# Mutating a helical minibinder against a deazaflavin-dependent nitroreductase

The site on this Mycobacteroides deazaflavin-dependent nitroreductase poses a mixed chemical problem. A helical stretch presents aromatic and aliphatic side chains among acidic ones, so a binder must cover nonpolar surface without stranding polar groups away from water.

Target sequence: MPRGVGVLTTIGRKSGSPRVTYVKAVRDGDRAYLAAITGRHTLWVKNIQANPQVSLRLTDGTYSGAARPIAPGDPVYDAARERFCGVIHPFDYVENMFHRKGLPSRRKIIELHRAWFEGGAPLVVELDTRA

Starting three-helix binder: MKKLIKKMIKKLKETLEEVLKEPDLDDDTKIQIKDLKEILDFLEAVLSGDVSVESPDYQYFVGRMMDHFPDFIKLLQ

Co-folded model of the target and the binder:
């Protein structure tokens, strides 16, 4: 998997069936940080609210874990925001053009992702990586 | 769909040209150039049909576009 990309599997809250979504996912040790663009109304966020157990495929493997939302008072929040915003994928330049005027740049991408983190639904996944 | 991808390519080429005018090629600028070249190569391959729909890069591209455009997959048809 490319850097900053994850394949998130959640349990559908109504169907009980697995739901697979490609997301921006930034690993930080035994944690991974996510954020939903449309906030709490995003389907995979709703699934996590009903069942926090997820599977997350990252660059070095697939991990089970527990996902939870994070808010500004959470001890993880500041580090999660900085790590999440600091990882840029080449596709983010295309994405930025739909949300910011003018030519895309690393600065505009970071600003956009920070806005999504702060105004959307940031989450942390506690990965089952500890042996 | 091809029209949208061509617009993306045009704007990304303009971005690359502006970045290459930077007088100081520090590490961040070098990363930006690399990223811009990578996305340009990918989009050109999509236009020419040289990208497998089952490839991870294509799946990631579609997935991220679906977050912004719920009907995006229909545009690829």
């Amino acid at each position: 998997m490319p850097r900053g990309v994850g394949v998130l599997t959640t349990i559908g809250r109504k169907s009980g069936s697995p739901r697979v979504t490609y997301v921006k996912a930034v690993r930080d040790g035994d944690r991974a940080y996510l954020a939903a663009i449309t906030g709490r109304h995003t389907l995979w966020v709703k699934n996590i609210q009903a069942n926090p157990q997820v599977s997350l495929r990252l660059t070095d493997g697939t991990y089970s874990g527990a996902a939870r939302p994070i808010a500004p008072g959470d001890p993880v929040y500041d580090a999660a925001r900085e790590r999440f915003c600091g990882v840029i994928h080449p596709f983010d330049y295309v994405e930025n053009m739909f949300h910011r005027k003018g030519l895309p740049s690393r600065r505009k991408i970071i600003e956009l992702h920070r806005a999504w983190f702060e105004g959307g639904a940031p989450l942390v996944v506690e990965l089952d990586t500890r042996a | 769909m091809k029209k949208l991808i061509k617009k993306m390519i045009k704007k990304l080429k303009e971005t690359l040209e502006e970045v290459l005018k930077e007088p100081d090629l520090d590490d961040d600028t070098k990363i930006q150039i690399k990223d811009l070249k990578e996305i340009l190569d990918f989009l050109e391959a999509v236009l020419s049909g040289d990208v497998s729909v089952e490839s991870p890069d294509y799946q990631y591209f579609v997935g991220r576009m679906m977050d912004h455009f719920p009907d995006f997959i229909k545009l690829l048809q």

All structures and binding effects here are computed, not measured, and may be mistaken. Every mutation is in the binder, and each mutant is built on and compared with the current lead, initially the starting design.

## Mutant 1

Met8 to Tyr with Lys11 to Arg is predicted to be neutral. On helix 1, Tyr8 covers target Val94, Met97 and Phe98 as methionine does. Arg11 stays against target Met97 and adds a hydrogen bond to the target's Gly102 backbone, without evident net benefit. Neither mutation is kept.

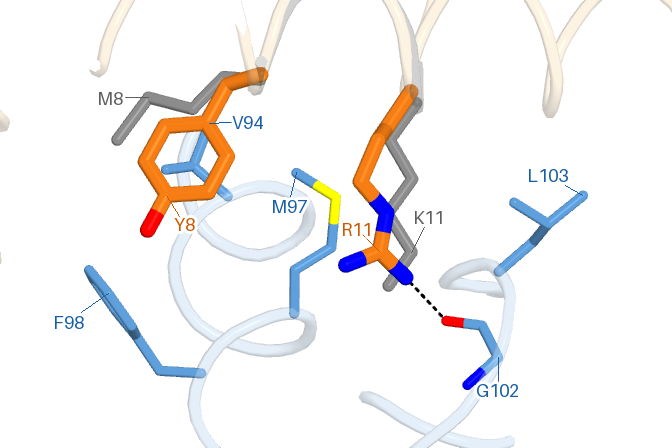
Met8 to Tyr and Lys11 to Arg near target Val94, Met97, Phe98 and Gly102, with old side chains gray, new ones orange and target residues blue. Here and below, any dashes link polar atoms that lie close in one sampled model; some don't hold up in repeat predictions, and the text doesn't count them.

## Mutant 2

Leu4 to Arg with Asp35 to Glu ranks worse. In the current lead, Leu4 has no lasting target contact, while Asp35 on helix 2 rests against target Pro90 and Tyr93. The mutant cannot be placed reliably, so contacts offer no explanation.

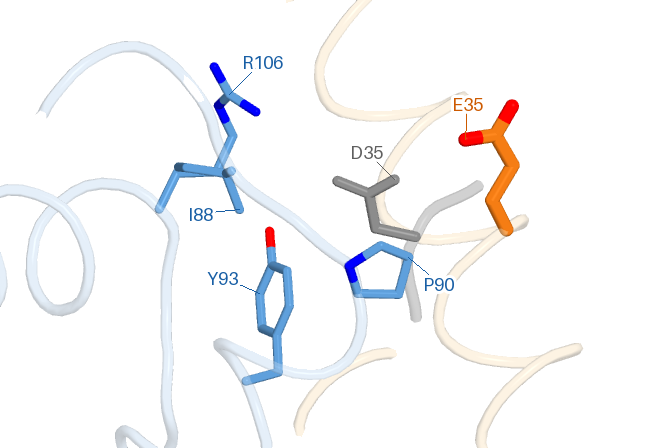
Asp35 to Glu, overlaid on the earlier pose, near target Pro90 and Tyr93.

## Mutant 3

Leu43 to Gln with Arg64 to Ile is predicted to be deleterious. Leu43 only grazes target Val94, whereas Arg64 on helix 3 forms a salt bridge with target Glu95. Isoleucine cannot pair with that acid, a plausible cost, although the mutant's placement is uncertain.

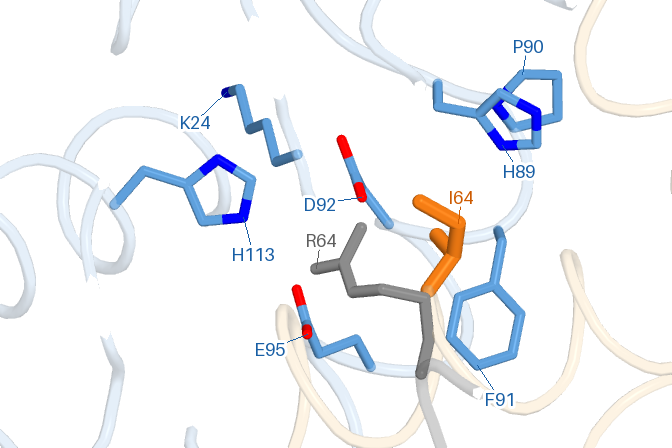
Arg64 to Ile, overlaid on the earlier pose, near target Asp92 and Glu95.

## Mutant 4

With Lys11 to Leu and Leu75 to Phe, the modelled interaction gets stronger. Leu11 keeps the contact with target Met97 while removing a charge. On helix 3, Phe75 reaches target Met97 and Phe98, where leucine makes no steady contact. Fuller nonpolar coverage may explain the gain, though neither mutation is isolated. This mutant becomes the current lead.

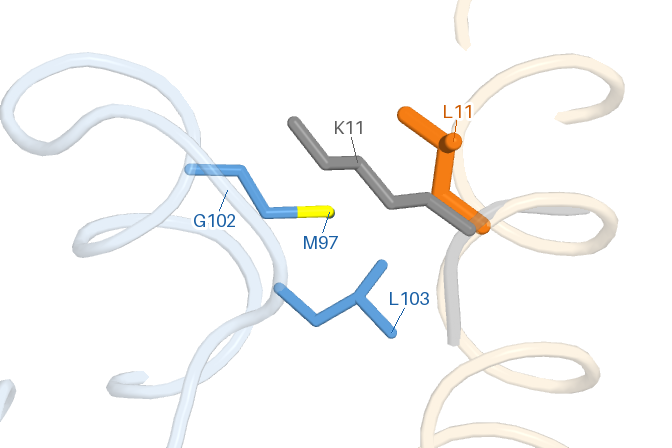
Lys11 to Leu beside target Met97 and Leu103.

## Mutant 5

Leu12 to Tyr with Glu38 to Pro ranks worse. Leu12 originally meets target Met97, and Glu38 meets target Pro90. No dependable binding geometry emerges for the mutant. Proline lacks a backbone amide hydrogen and may disrupt helix 2.

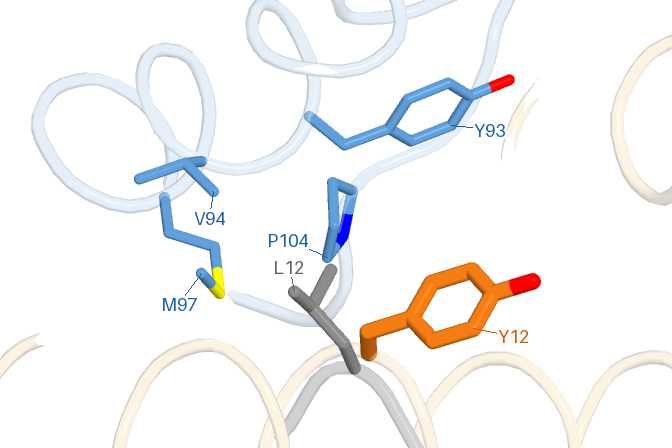
Leu12 to Tyr, overlaid on the earlier pose, near target Tyr93 and Met97.

## Mutant 6

Leu12 to Phe with Arg64 to Met weakens the modelled interaction. Phe12 extends beyond target Met97 to target Tyr93, Val94 and Pro104, but binder Gln32 loses its hydrogen bond to the target's Arg106 backbone. Met64 touches target Glu95 without the salt bridge. The added packing apparently fails to repay these polar losses.

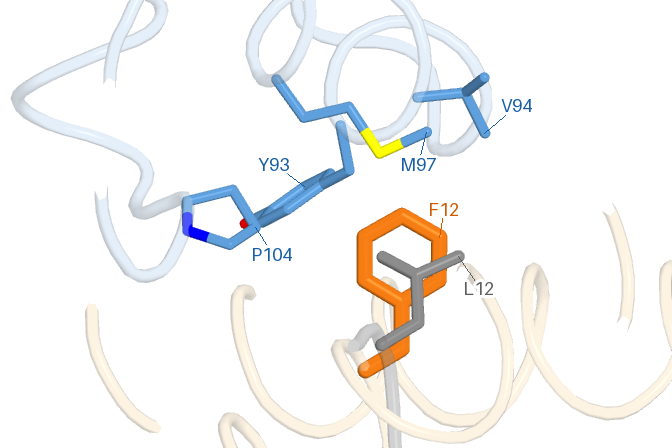
Leu12 to Phe among target Tyr93, Val94, Met97 and Pro104.

## Mutant 7

Phe42 to Ala with Pro70 to Lys is predicted to be deleterious. On helix 2, Phe42 lies against target Phe91, which alanine scarcely reaches. Position 70 stays off the interface, so lost aromatic packing is the likelier cause.

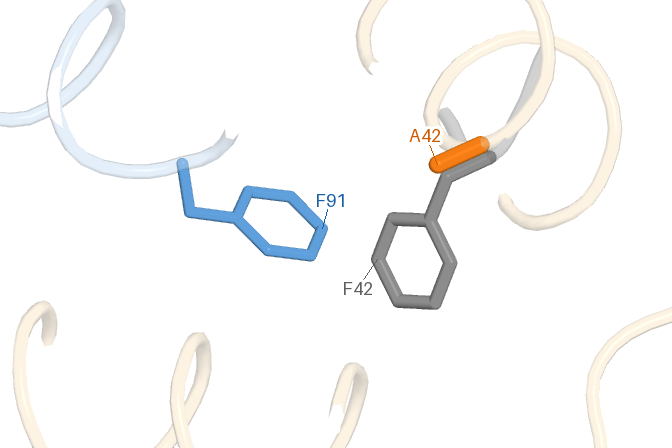
Phe42 to Ala beside target Phe91.

## Mutant 8

Asp28 to Phe with Tyr60 to Leu ranks worse. Phe28 gains packing against target Arg106 and Arg107 but offers no complementary charge. On helix 3, Leu60 retains target Val5, His89 and Phe91 while losing target Tyr22. Either change could be responsible.

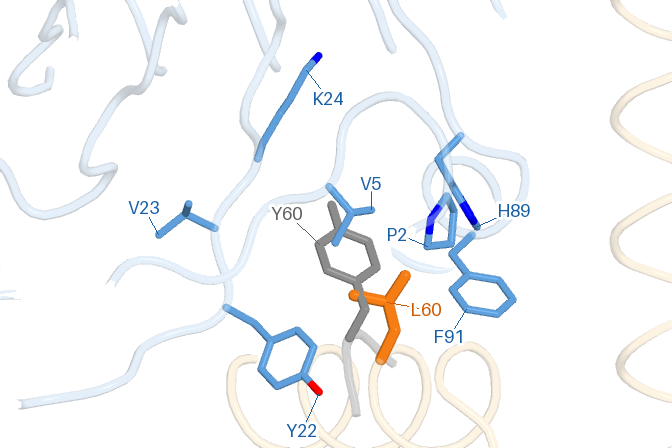
Tyr60 to Leu near target Val5, Tyr22 and Phe91.

## Mutant 9

Gln32 to Glu with Pro56 to Leu leaves the ranking about the same. Glu32 preserves the hydrogen bond to the target's Arg106 backbone and adds one to target Tyr93, while Leu56 loses proline's contact with target Met1. Gains and losses may cancel, and the current lead stands.

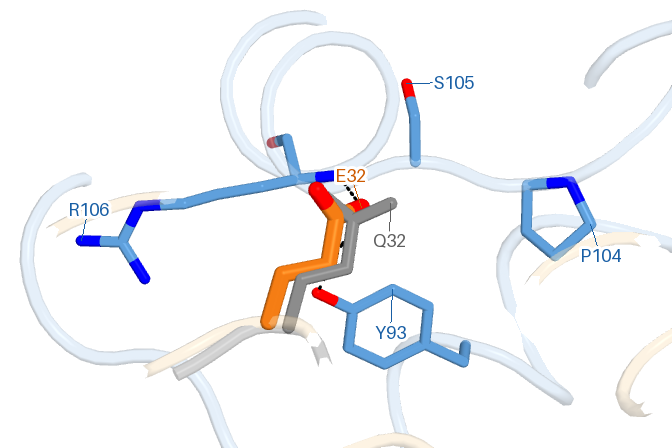
Gln32 to Glu beside target Tyr93 and Arg106.

## Mutant 10

After Phe42 to His and Phe69 to Leu, the modelled interaction gets weaker. The more polar His42 leaves target Phe91, echoing the loss with alanine. Position 69 has no steady target contact before or after, but binder His68 beside it loses target Glu95, so an indirect effect is also possible.

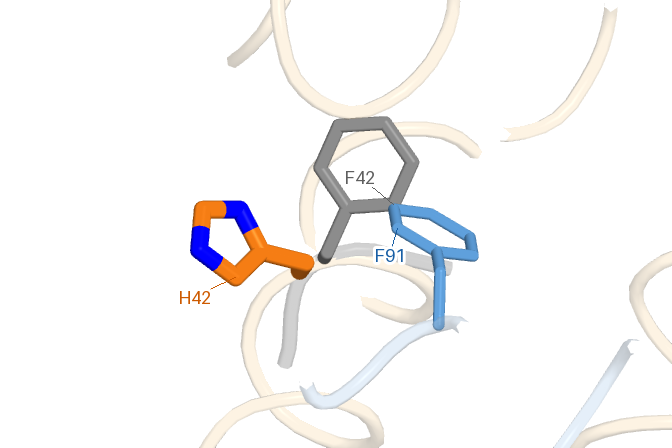
Phe42 to His beside target Phe91.

## Mutant 11

Gln32 to Leu with Arg64 to Tyr ranks worse. The mutant's position on the target is unresolved, but chemistry suggests possible costs: leucine's side chain cannot hydrogen bond to the target's Arg106 backbone, and tyrosine cannot form a salt bridge with target Glu95.

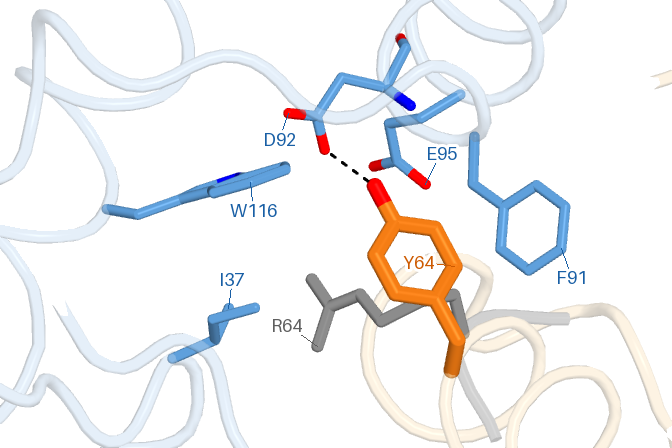
Arg64 to Tyr, overlaid on the earlier pose, near target Asp92 and Glu95.

## Mutant 12

Thr15 to Ser with Phe72 to Ile ranks far better. Thr15 leans on target Leu103 and Pro104, whereas Ser15 touches that proline and hydrogen bonds to its backbone. Ile72 keeps phenylalanine's contact with target Phe98, and binder Leu12 and Arg64 gain target Tyr93 and Tyr22, respectively. Smaller side chains may let the helices seat better, though their contributions cannot be separated. Both mutations enter the current lead.

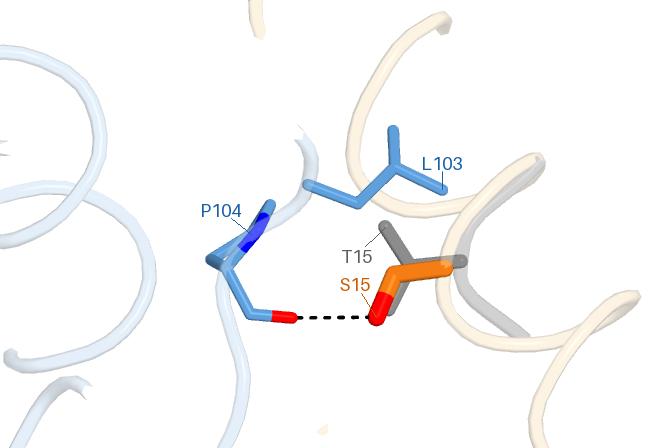
Thr15 to Ser beside target Leu103 and Pro104.

## Mutant 13

Glu18 to Gln with His68 to Asn is predicted to be deleterious. Position 18 only brushes target Leu103 in either form. Asn68 keeps histidine's hydrogen bonds to target Glu95 and His99 but loses its packing against target His99 and Trp116, suggesting that the ring's surface matters too.

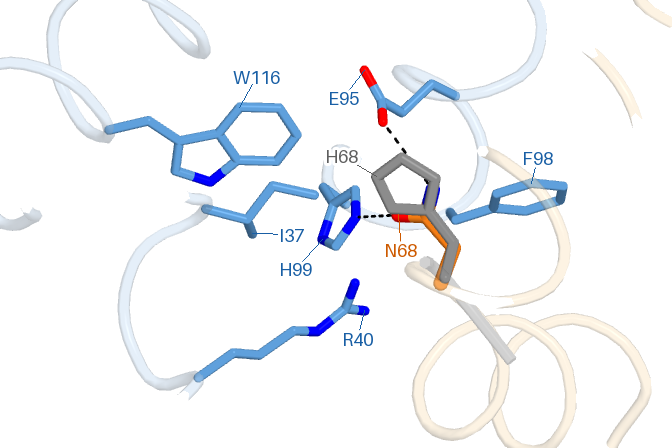
His68 to Asn near target Glu95, His99 and Trp116.

## Mutant 14

Pro56 to Val with His68 to Asn makes the modelled interaction much weaker. Val56 newly touches target Met1 and Pro2, but Asn68 again forfeits packing against target His99 and Trp116. The repeated loss implicates position 68, although the contacts do not clearly explain the larger drop.

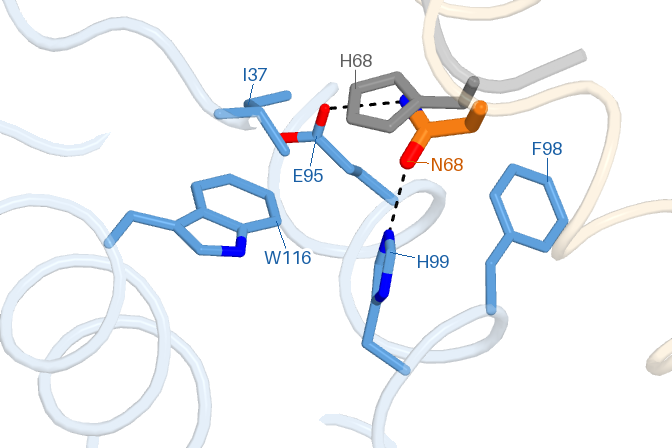
His68 to Asn among target Glu95, Phe98, His99 and Trp116.

## Mutant 15

Met8 to Ala with Ile31 to Ala is predicted to be beneficial. Ala8 retains target Val94 and Met97 but releases target Phe98, which binder Leu4 now meets. Ala31 largely withdraws from target Arg106 as binder Asp28 moves against it, and binder Tyr60 gains a hydrogen bond to the target's Val23 backbone. Trimming may give neighbours room to engage. The pair is carried forward.

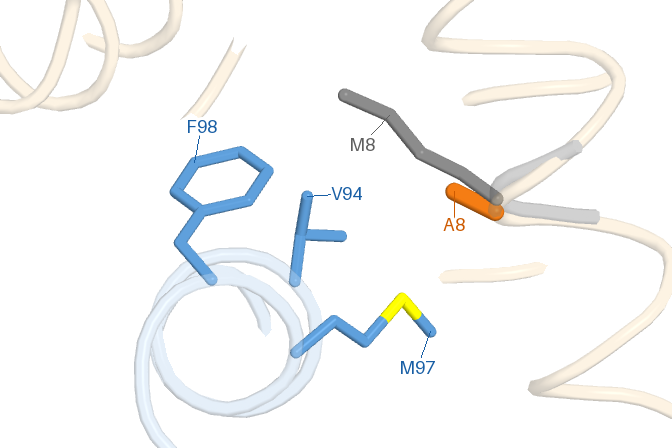
Met8 to Ala beside target Val94, Met97 and Phe98.

## Mutant 16

Asp35 to Glu with Asp71 to Pro ranks far worse. Glu35 trades target Pro90 for target Arg106 and hydrogen bonds to target Tyr93, while Pro71 still touches target His99. However, the binder shifts, and its Ser15 loses target Pro104 entirely. The longer acid, also present in mutant 2, or a proline distorting helix 3 could be the cause.

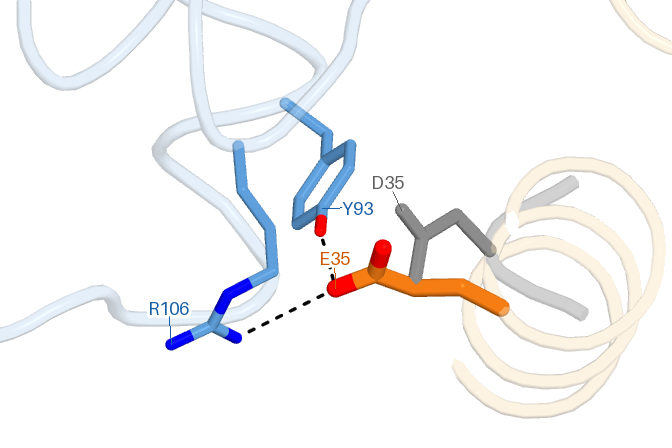
Asp35 to Glu near target Tyr93 and Arg106, with the old binder overlaid on the new pose.

## The final design and what the target favors

Mutant 15 is the best design overall and ranks far better than the start. It carries Met8 to Ala, Lys11 to Leu, Thr15 to Ser, Ile31 to Ala, Phe72 to Ile and Leu75 to Phe.

Final sequence: MKKLIKKAIKLLKESLEEVLKEPDLDDDTKAQIKDLKEILDFLEAVLSGDVSVESPDYQYFVGRMMDHFPDIIKFLQ

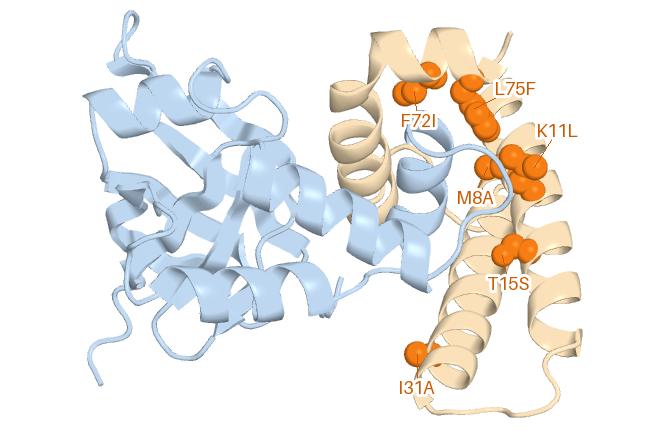
The final complex, with the target pale blue, the binder pale orange and side chains that differ from the start as orange spheres.

Because mutations come in pairs, preferences at single positions are inferences. The predictions favor nonpolar coverage of the target's Val94, Met97 and Phe98 patch by binder Leu4, Ala8, Leu11, Leu12, Met65, Ile72 and Phe75, with aromatic binder residues at 42 and 60 against target Phe91.

Around this core, they favor a small hydroxyl side chain at binder position 15 for the target's Pro104 backbone, and a hydrogen bond acceptor at 32 for the target's Arg106 backbone. Binder Arg64 complements target Asp92 and Glu95, while binder His68 combines hydrogen bonding with ring packing against target His99 and Trp116.

Small residues appear to suit binder positions 8 and 31. The predictions disfavor designs with aromatics at 12, glutamate at 35, smaller side chains at 42 or 68, no positive charge at 64, or helical prolines at 38 or 71.